Swaps in a minibinder against a Hoeflea SufE family protein

The target is a SufE family protein from an unclassified Hoeflea.

Target sequence: MSKLQTIIDDFEYLDDWEDRYRYLIEIGKALPEMPKSEQIDENKVKGCASQVWLVAETKPGDPGDPVMIYRGDSDAHIVRGLVAIVLAATSGEKASAVENLDETALMSRLGLGEHLSTQRANGLRSMVMRIKAHAAAARAAA

Starting binder sequence: SQKELLEEYVDKLEELVAEFKKKKGSDILDPYLERLKEIAEANTESSAEEFYKTILALVKALIDVGSYSWAVQFGDIADEFAVAYRELLAQ

All structures and outcomes described here come from computation, and none has been measured in an experiment.

Design 1. The swap K60M, in helix 3 of the starting binder, is disfavored by the calculation. K60 only grazes the target's H77, yet with methionine in its place the complex has no reliable predicted pose, so no new contacts can be described. Methionine keeps much of lysine's length but drops its charge, which may matter at a partly exposed position. The faint original contact does not explain the result, and the starting binder remains the current lead.

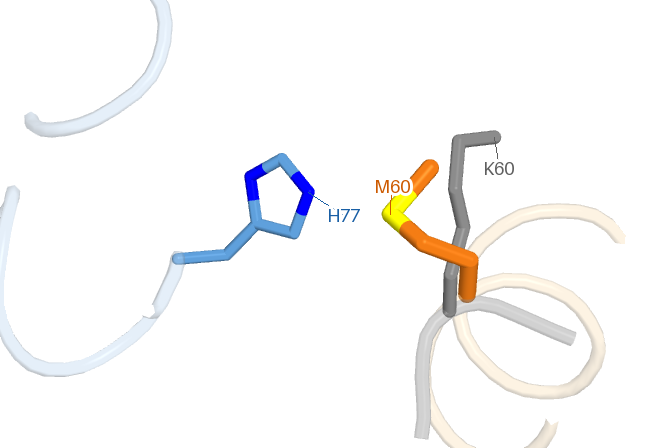
K60M beside the target's H77, with the old side chain in gray, the new one in orange and target residues in blue. In every panel, a dashed line is a polar contact in that particular model; the discussion ignores those that don't recur across predictions.

Design 2. R86V, near the end of the binder's helix 4, is strongly disfavored. In the current lead, R86 rests against the target's A49 and donates hydrogen bonds to the backbone of C48 and A49, both in a loop. Valine is much shorter and has no side-chain donor, so it cannot serve exposed backbone carbonyls as arginine can. That is a plausible cause, though the variant cannot be placed on the target with confidence. R86 stays.

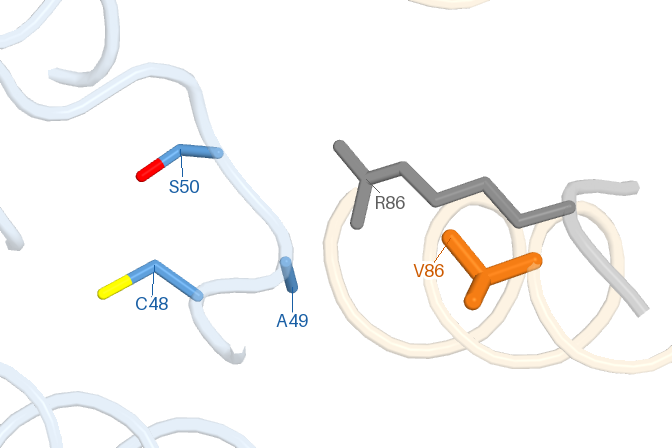
R86V with the target's C48, A49 and S50.

Design 3. The calculation strongly disfavors I63P, in the binder's helix 3. I63 lies against the target's I25 and H77, supplying a branched nonpolar surface to an aliphatic side chain and a ring. Proline offers less of that surface, and it lacks the backbone amide hydrogen that a helix normally needs. No trustworthy pose emerges, so lost packing and a disturbed helix are both only possible explanations. The swap is dropped.

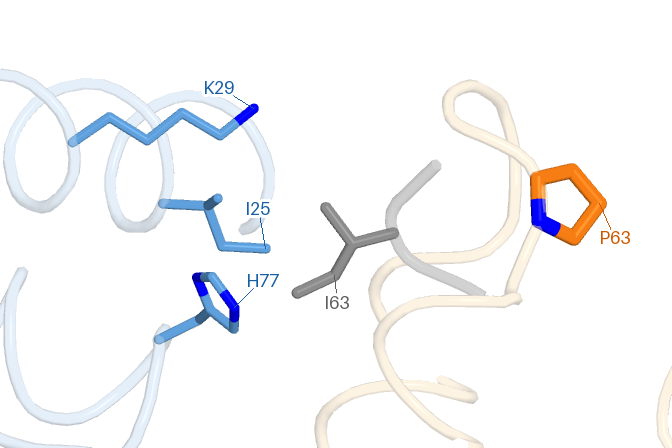
I63P, with the variant laid onto the earlier design's pose, near the target's I25, K29 and H77.

Design 4. Y52R, toward the start of the binder's helix 3, is strongly favored by the calculation. The tyrosine makes only glancing contact with the target's A49, S50 and D75, whereas the arginine forms a salt bridge with D75. Nearby, the binder's L56 gains packing against the target's A76. A long, flexible, positive side chain seems to suit this acidic loop residue better than a neutral ring that hardly engages it. This design becomes the current lead, and R52 is carried forward.

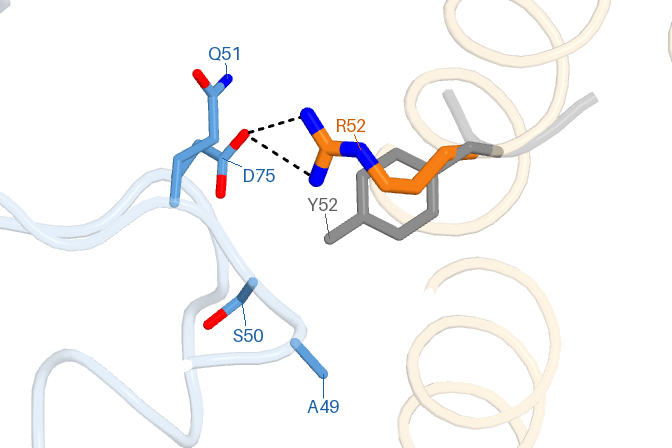
Y52R with the target's A49, S50, Q51 and D75.

Design 5. With A82D in the binder's helix 4, the design is strongly disfavored. A82 just brushes the target's A49, and the larger aspartate presses against it. The binder's D79 also changes partners, gaining a hydrogen bond to the target's S50 and losing its packing on Q119. These contacts do not clearly account for so large a setback. One possibility is that a carboxylate is costly against an alanine methyl group, which displaces water without offering a polar partner, especially with the binder's acidic D79 one turn away. A82 is retained.

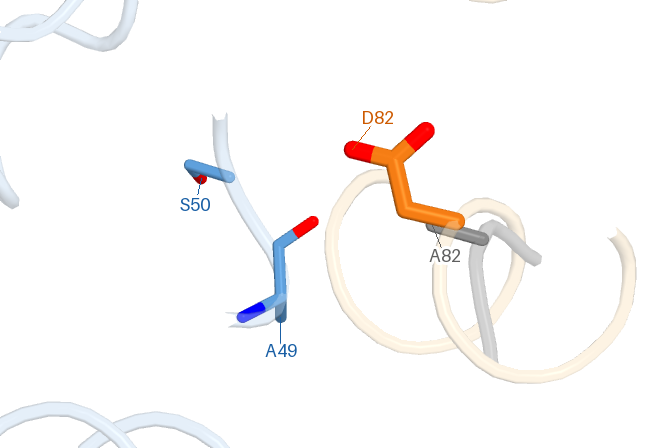
A82D next to the target's A49 and S50.

Design 6. The pair D11G and E38A, in the binder's helices 1 and 2, is neither favored nor disfavored, coming out about level with the current lead. Neither position has a lasting contact with the target before or after the swaps. Removing these two acidic side chains thus appears to matter little to the modelled interface, although that says little about the binder's own stability, which a glycine within a helix can reduce. Neither swap is carried forward.

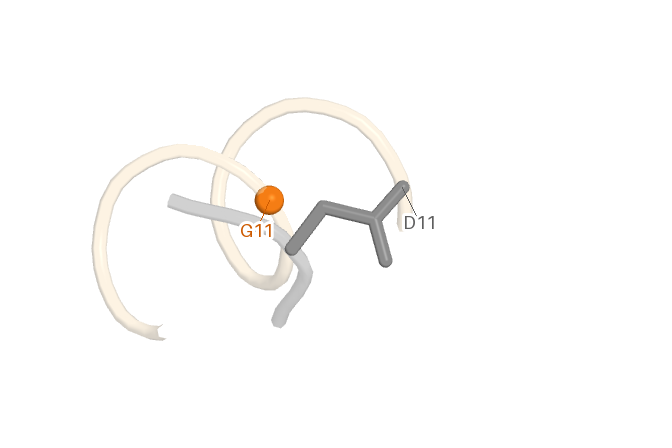
D11G, with no target residue close enough to be drawn.

Design 7. K53H in the binder's helix 3 and V72K in helix 4 are together strongly disfavored. K53 has only a slight contact with the target's Q51, while H53 makes a hydrogen bond to the target's D75. At position 72, lysine lies against the target's Y21 as valine does. The losses appear elsewhere: the binder's Y68 gives up its backbone hydrogen bond to the target's E18 and its packing on I25, and the binder's D79 no longer packs on Q119. A long, charged side chain in place of a compact nonpolar one could unsettle helix 4, but the two swaps arrive together and neither can be blamed alone. The current lead is unchanged.

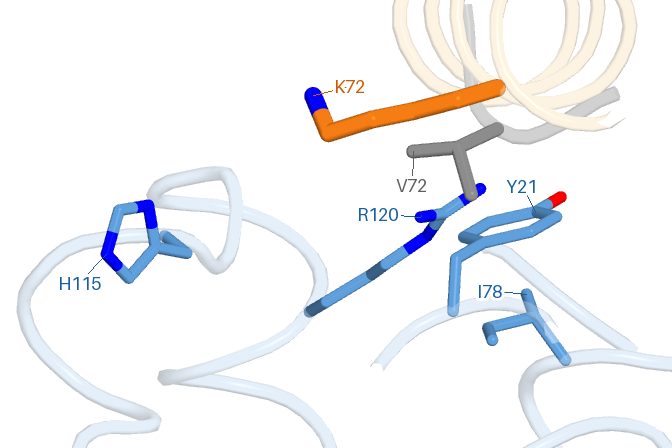
V72K among the target's Y21, I78, H115 and R120.

Design 8. I63L, in the binder's helix 3, is disfavored by the calculation. Leucine packs against the target's I25 and H77 just as isoleucine does, so the contacts do not explain the difference. The two residues have the same size and similar hydrophobicity but branch at different carbons. By inference, this patch is sensitive to shape, and isoleucine's branch close to the backbone fits it better. I63 stays.

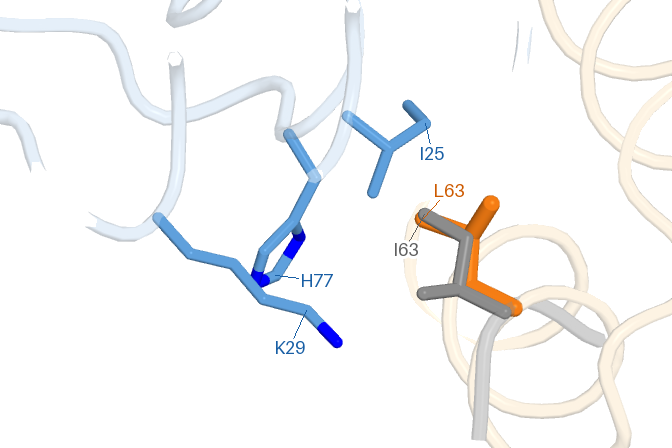
I63L facing the target's I25, K29 and H77.

Design 9. The calculation comes out strongly against R86F, in the binder's helix 4. Arginine's hydrogen bonds to the backbone of the target's C48 and A49 disappear, and the phenylalanine scarcely reaches A49. The binder's A82 now packs on A49, evidently without making up the loss. Since a large ring fails here as the small valine does, the missing property is probably arginine's polar tip and not simply its bulk. The swap is discarded.

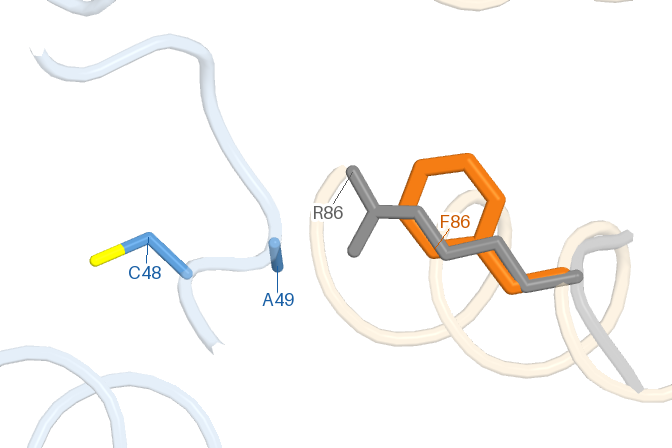
R86F beside the target's C48 and A49.

Design 10. R86L, at the same helix 4 position of the binder, is strongly disfavored. The prediction settles on no dependable pose, so leucine's contacts are unknown. In principle it could mimic the nonpolar stem that R86 lays on the target's A49, but it cannot donate hydrogen bonds to the backbone of C48 and A49. Valine, phenylalanine and leucine all share that deficiency, which supports the inference that this loop needs a donor with long reach. The current lead keeps R86.

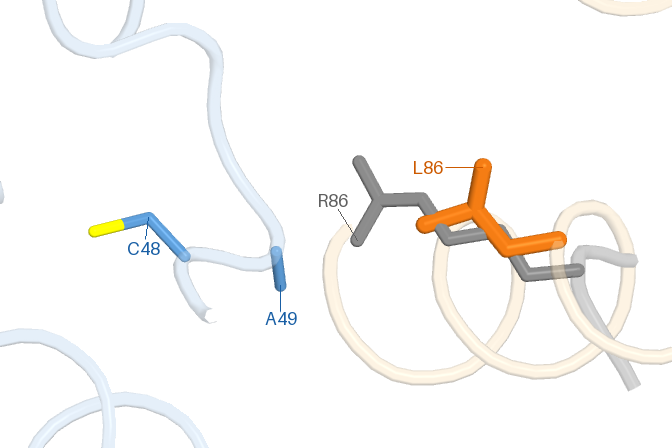
R86L with the target's C48 and A49.

Design 11. G75E, in the middle of the binder's helix 4, is strongly favored. Glycine, having no side chain, makes only marginal contact with the target's R120. The glutamate packs against the target's A76, H77, I78 and R120, hydrogen-bonds to the backbone of H77, I78 and V79, and forms a salt bridge with R120. Those backbone groups lie at the start of a target helix, where amide hydrogens lack their usual partners, so the carboxylate probably caps that helix while also pairing with the arginine. Surrounding binder residues gain contacts too: V59 packs on H77, the backbone of L56 hydrogen-bonds to H77, and the backbone of V72 hydrogen-bonds to R120. This design, with R52 and E75, is now the current lead.

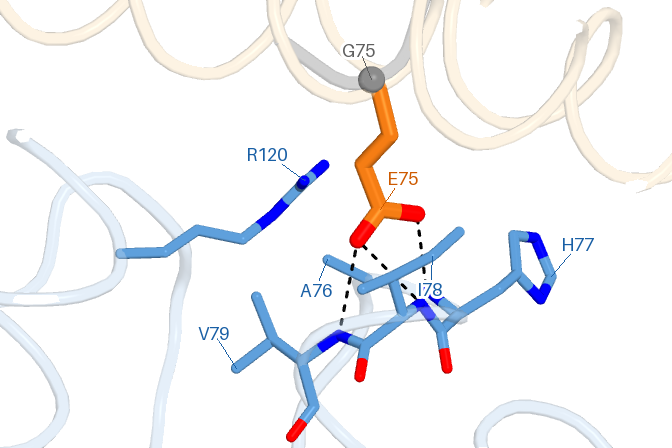
G75E with the target's A76, H77, I78, V79 and R120.

Design 12. The calculation favors the combination of L29V, in the binder's helix 2, and D79E, in helix 4. Position 29 makes no persistent target contact with either side chain. At position 79, glutamate keeps the aspartate's packing on the target's A49 and its salt bridge with R120, loses the packing on Q119, and adds a hydrogen bond to S50. The extra methylene may help the carboxylate span S50 and R120. D79E is the likelier contributor because it sits at the interface, but no design separates it from L29V, which could act through the binder's fold. Both swaps pass into the current lead.

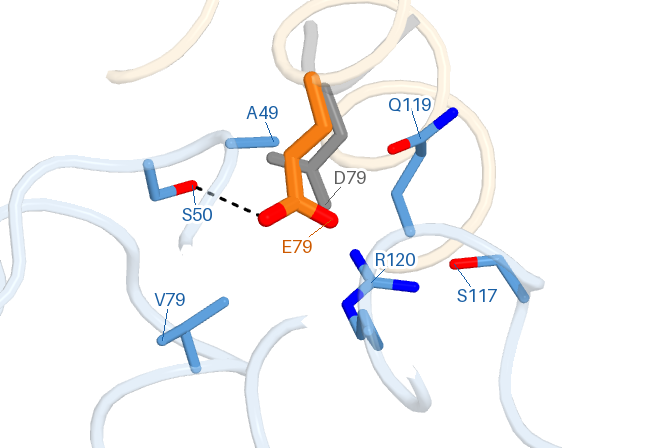
D79E near the target's A49, S50, V79, S117, Q119 and R120.

Design 13. Shortening the binder's helix 4 glutamate with E75D is strongly disfavored by the calculation. The aspartate still packs on the target's I78 and R120 and keeps the salt bridge with R120. However, it loses the packing on A76 and H77 and all the hydrogen bonds to the backbone of H77, I78 and V79. The binder's L56 and V59 also lose their contacts with H77, and its S69 loses a hydrogen bond to the target's E18, while its A82 gains packing on A49. Because the charge is unchanged, the comparison suggests that glutamate's value lies largely in reaching the start of the target helix. E75 is kept.

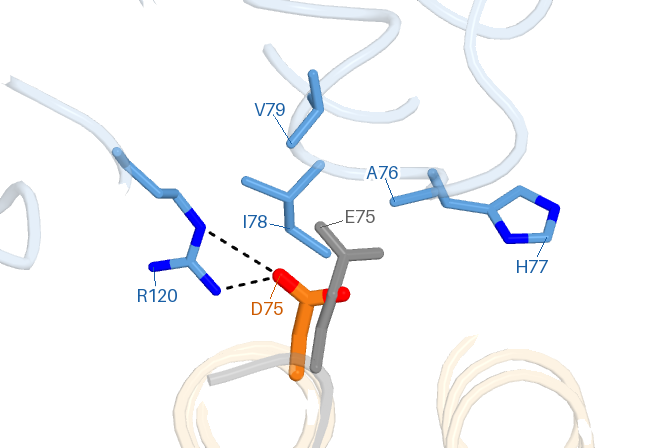
E75D with the target's A76, H77, I78, V79 and R120.

Design 14. R52Q, in the binder's helix 3, is disfavored. In the current lead, R52 lies along the target's Q51 and forms a salt bridge with the target's D75, but glutamine holds no steady contact with the target at all. Although it can donate hydrogen bonds, glutamine is shorter and neutral, so polarity alone seems insufficient at this site. R52 stays.

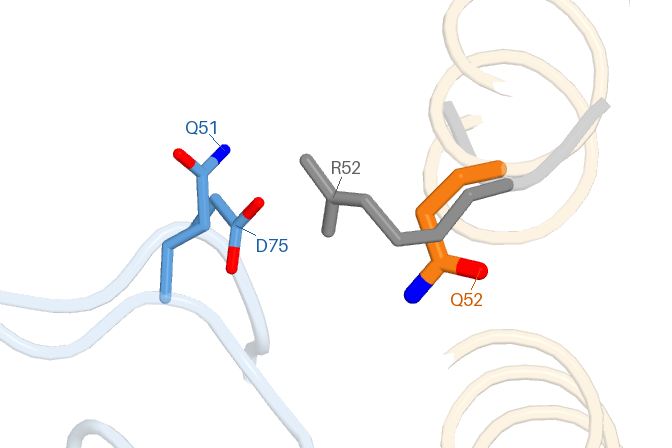
R52Q beside the target's Q51 and D75.

Design 15. For V72L, in the binder's helix 4, the calculation gives an unfavorable result. V72 packs against the target's Y21 and I78, and its backbone hydrogen-bonds to R120. Leucine keeps only the contact with Y21. A larger side chain giving less contact suggests a confined space, where extra length may hold the helix slightly away from the target. The design containing V72K is consistent with this reading, though it also carries another swap. Valine is retained.

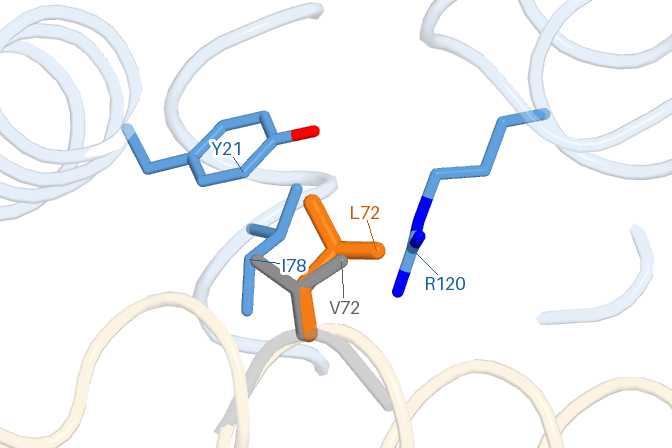
V72L among the target's Y21, I78 and R120.

Design 16. I63F, in the binder's helix 3, is strongly disfavored by the calculation. Phenylalanine touches the same target residues as isoleucine, I25 and H77, so the contacts again leave the result unexplained. A broad, rigid ring may be harder to accommodate than a branched aliphatic group. Taken with proline and leucine, it suggests that the site selects for isoleucine's particular shape and that more nonpolar surface is no advantage. The current lead stands.

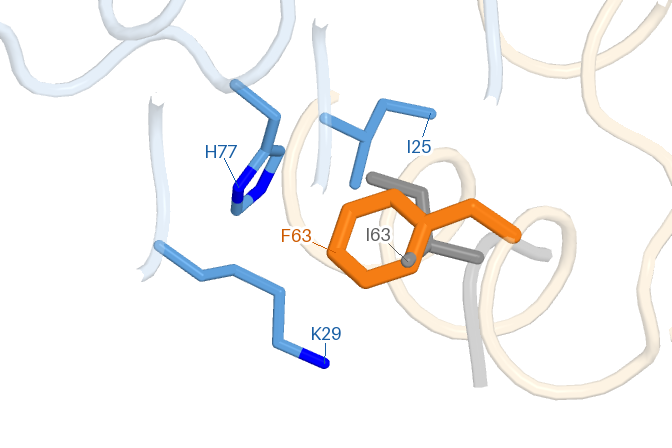
I63F facing the target's I25, K29 and H77.

Design 17. The calculation disfavors R52H, in the binder's helix 3. Arginine's packing on the target's Q51 and its salt bridge with the target's D75 give way to a faint contact with D75. Histidine is shorter and mostly uncharged near neutral pH. Tyrosine, glutamine and histidine all fall short of arginine here, which points to the combination of reach and positive charge as the useful feature. The swap is not kept.

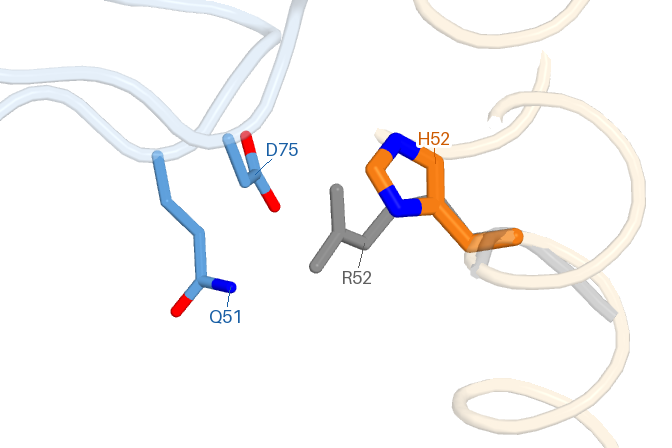
R52H with the target's Q51 and D75.

The best design overall is design 12, which carries L29V, Y52R, G75E and D79E. It is strongly favored over the starting binder, and its interface is predicted with confidence.

Final binder sequence: SQKELLEEYVDKLEELVAEFKKKKGSDIVDPYLERLKEIAEANTESSAEEFRKTILALVKALIDVGSYSWAVQFEDIAEEFAVAYRELLAQ

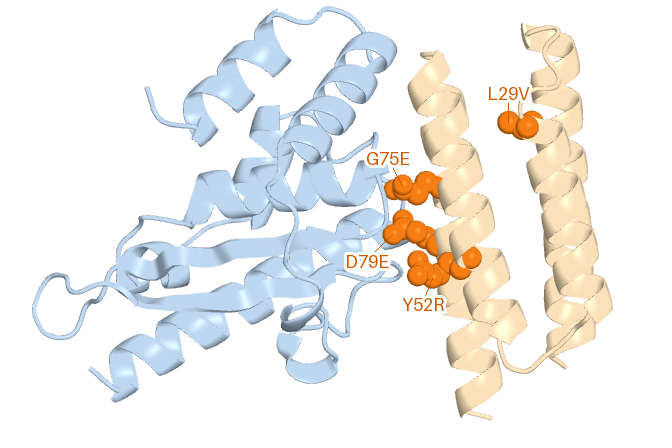
The whole final complex, with the target in pale blue, the binder in pale orange and the side chains that differ from the start as orange spheres.

Against this target, the predictions favor a binder whose helices 3 and 4 present charged side chains of the right length. Binder position 75 calls for glutamate, which reaches the target's H77 to V79 backbone as well as R120. The binder's D76 and E79 also pair with R120, though the case for E79 rests on a paired swap. Arginine is preferred at binder position 52, where it joins K53 in pairing with the target's D75, and at position 86, where it hydrogen-bonds to the backbone of the target loop around A49.

For nonpolar packing, the predictions favor close fit: isoleucine at binder position 63 against the target's I25 and H77, and valine at 72 against Y21 and I78. The binder's L56, V59, Y68, S69 and V83 complete the modelled interface, but their own preferences are untested. The calculation argues against shortening E75, putting neutral residues at 52 or nonpolar ones at 86, reshaping I63, enlarging V72, placing aspartate at 82 and, for less clear reasons, exchanging K60 for methionine.